# Changing a nanobody's interface with a bacterial toxin

The target is a bacterial toxin, or possibly one domain of it: MDIPVGNFSFSPSEHFVKELERVKKRDPEGYKRVLKTIERLLASPGEADGKLTGPHRGLLKKYVGRSEYRIVYNWCRTCRKANEKLKDRCLSCDAIPDDSVVFLDIFHKSDAAKLGY

The starting binder is this nanobody, numbered sequentially rather than by an antibody scheme: DVQLVESGGGLVQAGGSLRVSCAASGRTLSIVVQGWFRQAPGKEREFVAAIVKYSDKTYYADSVKGRFTISRDSAKNTVYLQMNSLKPEDTAVYYCAASSIYNPRRVREPSLYQYWGQGTQVTVSS

Every structure and outcome below is a computed prediction, and none has been confirmed by experiment.

## Leu29 to Ala, Tyr54 to His and Asn103 to Phe

The starting design is the first incumbent, the design to beat. Its Leu29, in CDR1, rests against the toxin's Lys18. Its Tyr54, in CDR2, contacts the toxin's Phe10, Val17 and Leu20 and shares a backbone hydrogen bond with Tyr31. Its Asn103, in CDR3, hydrogen-bonds to the toxin's Ser9. With Ala, His and Phe in their respective places, does the mutant retain less predicted affinity than the incumbent?

Result: Yes, far less is predicted. The mutant cannot be placed reliably on the toxin. Two nonpolar contact residues shrink and a hydrogen-bonding side chain disappears, so any or all could be responsible.

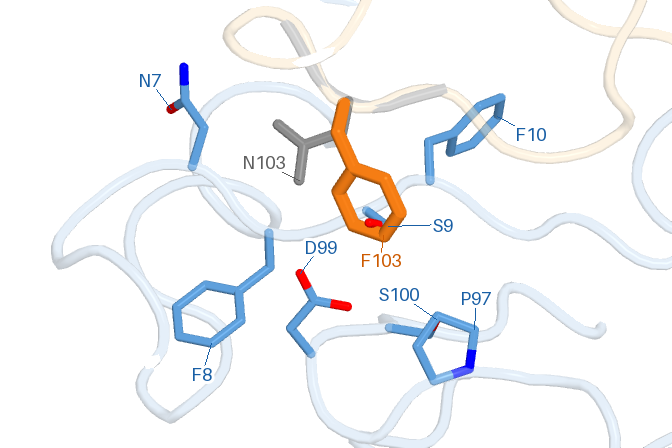
Binder Asn103 to Phe is overlaid on the incumbent's pose near toxin Asn7, Ser9 and Phe10, with the old side chain gray, the new one orange and toxin residues blue. Throughout, dashed lines are the polar contacts of just the one model drawn; the discussion ignores those that don't recur across predictions.

## Leu29 to Tyr, Ser100 to Asn and Arg105 to Trp

The binder's Leu29, beside toxin Lys18, becomes Tyr. In CDR3, Ser100, which grazes toxin Phe10, Ser11 and Pro12, becomes Asn, and Arg105, which brushes toxin Pro4, Val5 and Asn7, becomes Trp. Would these changes leave predicted binding unaffected?

Result: No, binding is predicted to drop. Again no dependable binding position emerges. All three changes add bulk, so crowding is plausible, though it cannot be pinned on one site.

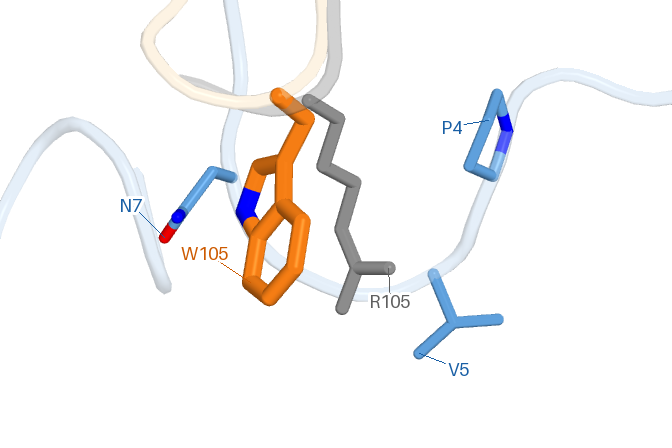
Binder Arg105 to Trp is overlaid on the incumbent's pose beside toxin Pro4, Val5 and Asn7.

## Tyr54 to Ile

The binder's Tyr54 lies against toxin Phe10, Val17 and Leu20, with a backbone hydrogen bond to Tyr31. What would you expect from a smaller, branched Ile?

Result: Expect stronger binding, probably. Ile54 keeps Phe10, Leu20 and the hydrogen bond, and trades Val17 for Leu35. The binder's Leu29 also comes to rest on toxin Glu14. A compact hydrocarbon seems to fit this hydrophobic pocket better than a long ring tipped with a hydroxyl. The mutant becomes the incumbent.

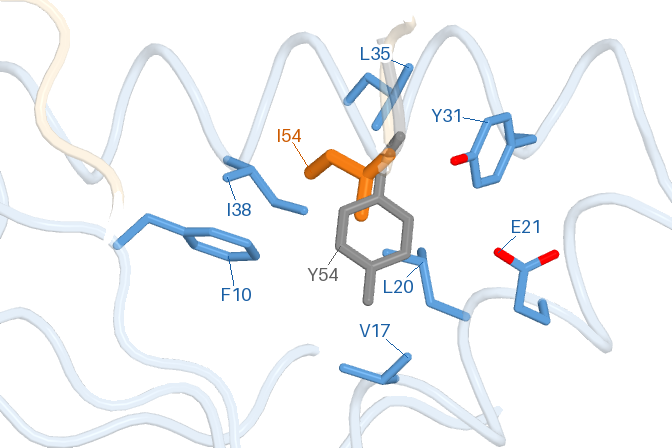
Binder Tyr54 to Ile is shown among toxin Phe10, Val17, Leu20, Tyr31 and Leu35.

## Tyr102 to Glu

In CDR3, the binder's Tyr102 leans on Phe10, in a toxin strand, and their backbones share a hydrogen bond. Which direction does predicted binding move with Glu here?

Result: Downward, in the model. Glu102 keeps both the hydrogen bond and the contact with Phe10, so lost partners do not explain it. A carboxylate is probably a poorer neighbor for that nonpolar ring than another aromatic ring. The incumbent keeps Tyr102.

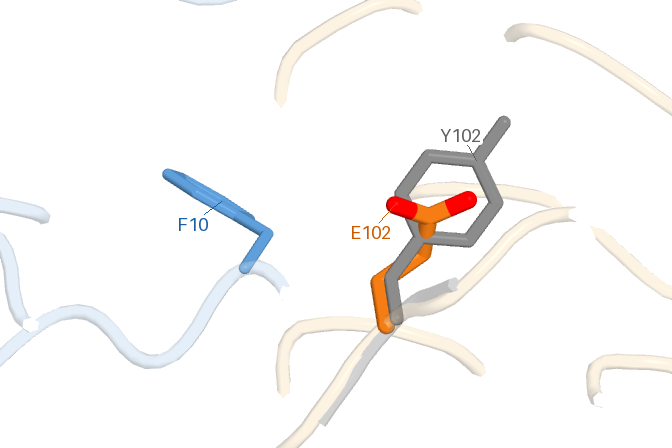
Binder Tyr102 to Glu is shown next to toxin Phe10.

## Gln34 to Asn, Lys53 to Arg and Ser100 to Gly

The binder's Gln34 in CDR1 and Lys53 in CDR2 have no lasting contact with the toxin, and its Ser100 only skims toxin Phe10, Ser11 and Pro12. Would changing them to Asn, Arg and Gly, respectively, make a better binder?

Result: Probably, yes, as binding is predicted to strengthen. Arg53 lies along toxin Val17 and forms a salt bridge with Glu21, while the binder's Ser30 gains contact with toxin Glu14. Asn34 stays out of contact and Gly100 remains marginal. Arginine's long reach and broad charged tip offer a tempting explanation, but the changes are not separated. All three enter the incumbent.

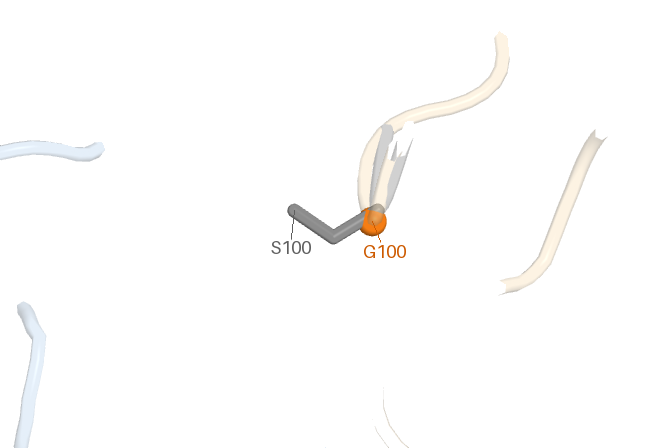
Binder Ser100 to Gly is shown, with no toxin residue near enough to draw.

## Arg105 to Leu

In the new incumbent, Arg105 hydrogen-bonds to the backbone of toxin Val5. Does a mutant with nonpolar Leu here retain less predicted affinity?

Result: No, the predicted affinity is about the same. Leu105 gives up the bond and only brushes toxin Gly6 and Asn7. A hydrogen bond to a loop at the interface's edge may be worth little, since water can take its place. Arg105 stays.

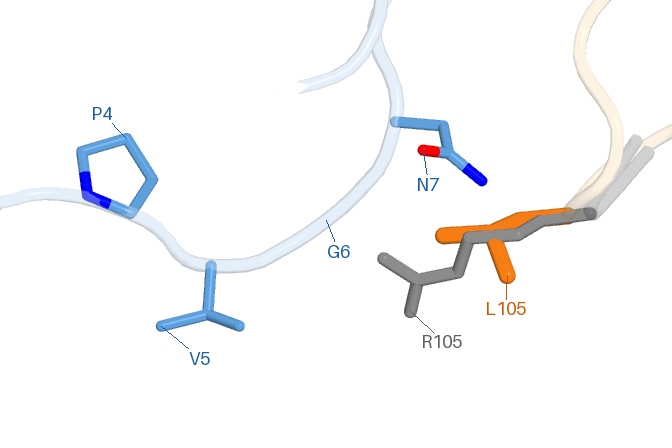
Binder Arg105 to Leu is shown beside toxin Val5, Gly6 and Asn7.

## Asp56 to Ile

The binder's Asp56, in CDR2, makes only glancing contact with toxin Lys24. Is it true that Ile would leave predicted binding unaffected?

Result: No, binding is expected to drop. Ile56 finds no regular partner on the toxin. Opposite charges attract without close contact, so Asp56 may contribute more than its light touch suggests, or it may help shape the loop. It is kept.

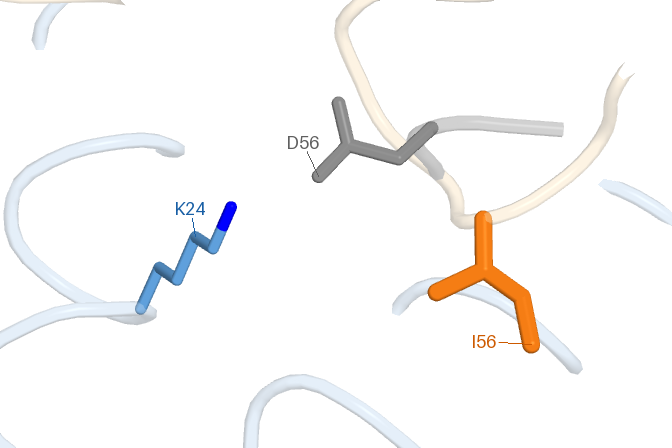
Binder Asp56 to Ile is shown near toxin Lys24.

## Ser55 to Tyr

Next to Ile54, the binder's small Ser55 just reaches toxin Leu35. What would you expect from Tyr at this spot?

Result: Expect weaker binding, likely. Tyr55 settles against Leu35 and hydrogen-bonds to the backbone of toxin Glu39, but the binder's Val32 loses its contact with toxin Phe10. The large ring may nudge the binder, gaining at the rim at the center's expense. Ser55 remains.

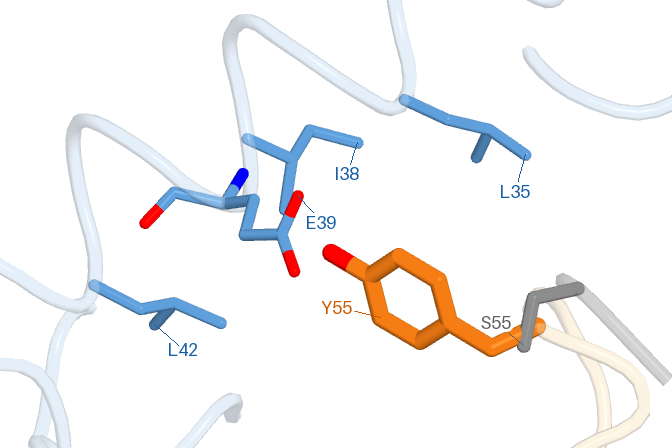
Binder Ser55 to Tyr is shown with toxin Leu35, Ile38, Glu39 and Leu42.

## Ile54 to Arg

The incumbent's Ile54 nestles among toxin Phe10, Leu20, Leu35 and Ile38, with its backbone hydrogen bond to Tyr31. Which way does predicted binding move with Arg?

Result: Steeply downward, by prediction, and no convincing complex forms. Burying a long, charged side chain among hydrophobic residues is costly, which likely explains the fall. Ile54 stays.

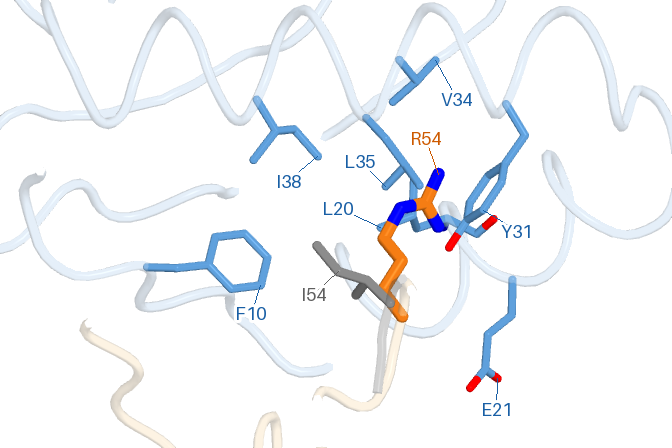
Binder Ile54 to Arg is overlaid on the incumbent's pose amid toxin Phe10, Leu20, Tyr31, Leu35 and Ile38.

## Arg27 to Phe

The binder's Arg27, in CDR1, forms a salt bridge with Glu14 on a toxin helix. Would Phe make the binder better?

Result: Probably not; predicted binding looks much worse. Phe27 hardly reaches Glu14 and has no charge to offer it. Since this change is made alone, it suggests that the salt bridge is an important anchor. Arg27 is kept.

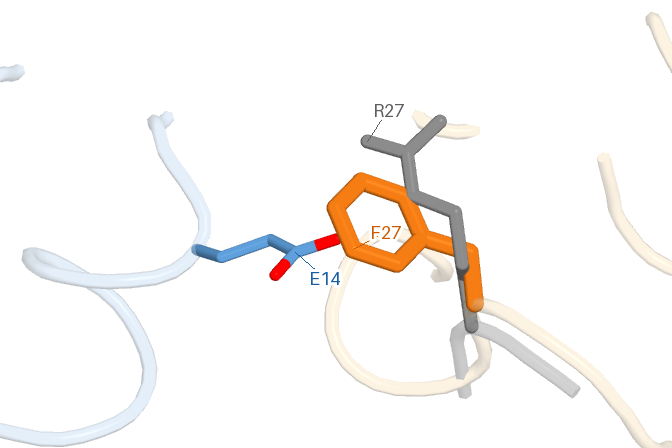
Binder Arg27 to Phe is shown beside toxin Glu14.

## Arg105 to Asn

The binder's Arg105, hydrogen-bonded to the backbone of toxin Val5, now becomes a short, polar Asn. Is the predicted affinity lower than the incumbent's?

Result: No, it is computed to be about the same. Like Leu, Asn105 loses the bond and only skims toxin Gly6 and Asn7. With charged, nonpolar and polar side chains faring alike, this position appears tolerant. The incumbent stands.

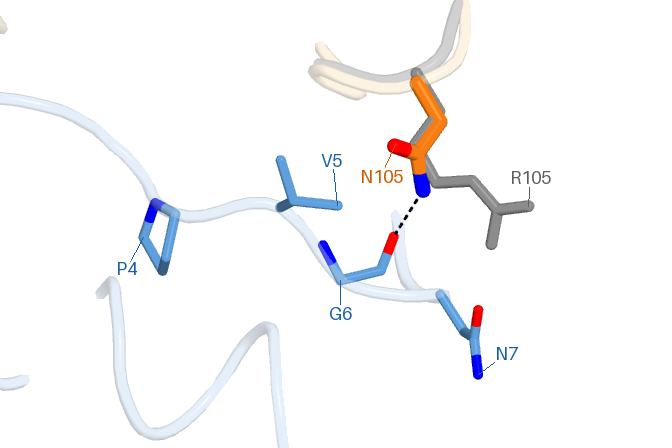
Binder Arg105 to Asn is shown near toxin Val5, Gly6 and Asn7.

## Leu29 to Phe, Ile54 to Thr and Tyr102 to Asp

The binder's Leu29 rests on toxin Glu14, its Ile54 fills the hydrophobic pocket, and its Tyr102 lies on toxin Phe10. Would Phe, Thr and Asp, respectively, leave predicted binding unaffected?

Result: No, binding is predicted to drop sharply, and the mutant finds no reliable seat on the toxin. Thr brings a hydroxyl to the pocket and Asp a charge to Phe10, echoing Glu102. Both are plausible causes, though Phe29 may contribute too. None is carried forward.

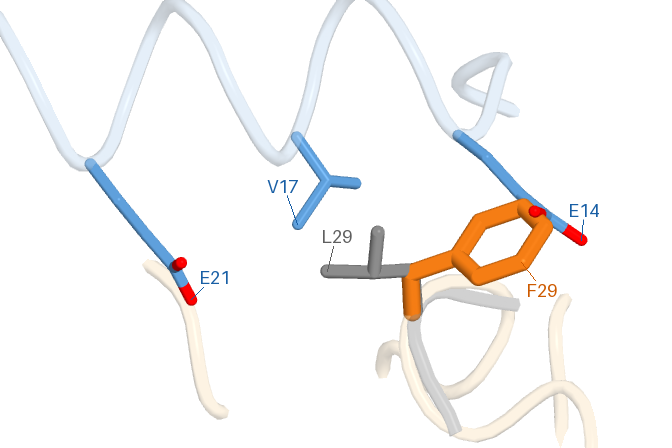
Binder Leu29 to Phe is overlaid on the incumbent's pose near toxin Glu14, Val17 and Glu21.

## Ser30 to Leu, Arg53 to Ser and Tyr102 to Phe

The binder's Ser30 sits against toxin Glu14, its Arg53 engages toxin Val17 and Glu21, and its Tyr102 pairs with toxin Phe10. What would you expect from Leu, Ser and Phe in their respective places?

Result: Weaker binding is the likely expectation. Leu30 only grazes Glu14, and Ser53 loses both partners. Phe102 keeps its contact and backbone bond with Phe10 and adds toxin Ile3, while the binder's Lys57 gains a salt bridge with toxin Asp2. The losses along the helix probably outweigh these gains, though no change is isolated. The incumbent holds.

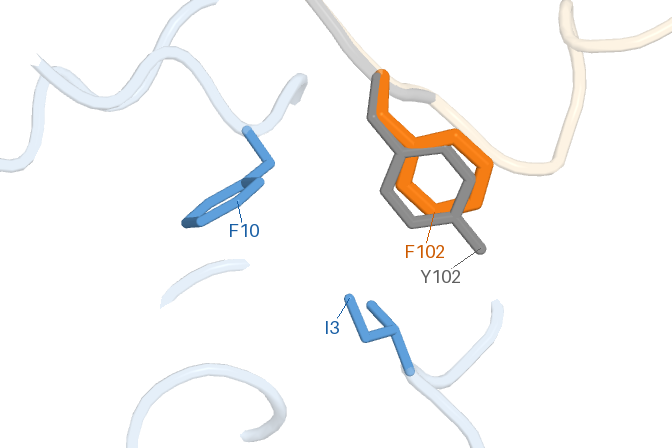
Binder Tyr102 to Phe is shown with toxin Ile3 and Phe10.

## Asn34 to Gln, Ile54 to Tyr and Gln114 to Asn

Two binder positions return to their starting residues: Asn34, which has no regular toxin contact, to Gln, and Ile54, in the pocket, to Tyr. Gln114 in CDR3, also out of contact, becomes Asn. In which direction does predicted binding move?

Result: Far downward, as modelled. Tyr54 touches toxin Phe10, Leu20 and Leu35 and keeps the bond to Tyr31, but misses Ile38. Gln34 and Asn114 stay clear of the toxin. The drop agrees with the earlier preference for Ile54, although the other two changes could act indirectly through loop shape. All three are set aside.

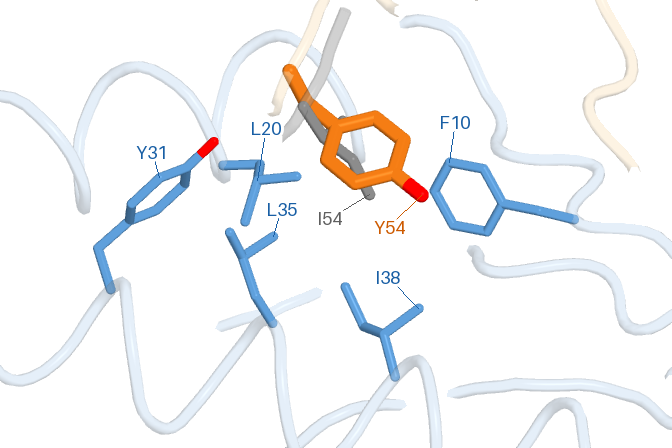
Binder Ile54 to Tyr is shown among toxin Phe10, Leu20, Tyr31, Leu35 and Ile38.

## Pro104 to Arg

The binder's Pro104, in CDR3, rests against toxin Asn7. Would Arg improve the binder?

Result: Probably, yes, since stronger binding is predicted. Arg104 has no persistent toxin contact, so its own contacts do not explain the gain. Removing a rigid proline may let the loop lie more comfortably along the toxin. The mutant becomes the incumbent.

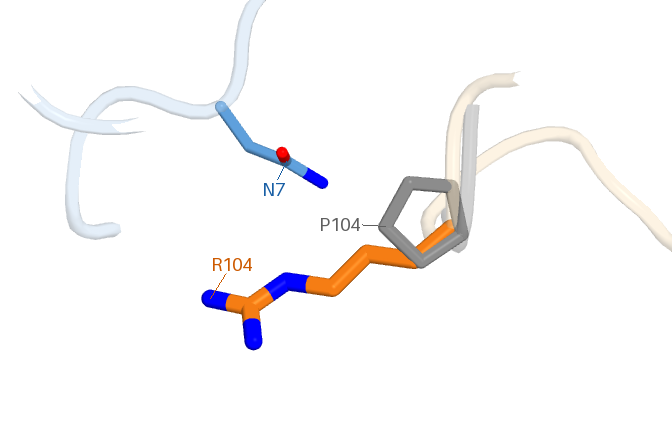
Binder Pro104 to Arg is shown near toxin Asn7.

## What the toxin wants from a binder

The best design overall carries Gln34 to Asn, Lys53 to Arg, Tyr54 to Ile, Ser100 to Gly and Pro104 to Arg, and is predicted to bind far better than the start.

Its sequence is: DVQLVESGGGLVQAGGSLRVSCAASGRTLSIVVNGWFRQAPGKEREFVAAIVRISDKTYYADSVKGRFTISRDSAKNTVYLQMNSLKPEDTAVYYCAASGIYNRRRVREPSLYQYWGQGTQVTVSS

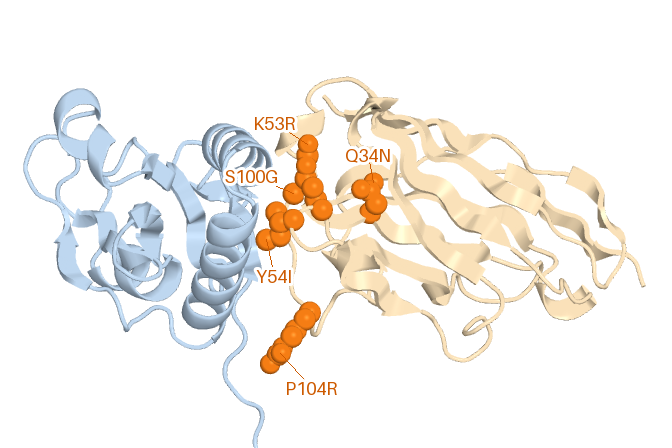
The whole final complex is shown with the toxin pale blue, the binder pale orange and side chains that differ from the start as orange spheres.

At the center, the predictions favor a compact hydrophobic side chain, Ile, at binder position 54, facing toxin Phe10, Leu20 and Leu35. The binder's Val32 and an aromatic residue at 102 cover Phe10 further, while its Asn103 hydrogen-bonds to toxin Ser9 and the backbone of Asn7.

Along the toxin's helix, they favor positive charge: binder Arg27 for Glu14 and, less certainly, Arg53 for Glu21. The binder's Leu29 and Ser30 also rest on Glu14. At the edges, Asp56 is worth keeping, Arg is preferred to Pro at 104, and position 105 accepts Arg, Leu or Asn.

The predictions argue against Arg or Tyr at binder position 54, an acid at 102, a bulky ring at 55 and giving up the salt bridge at 27.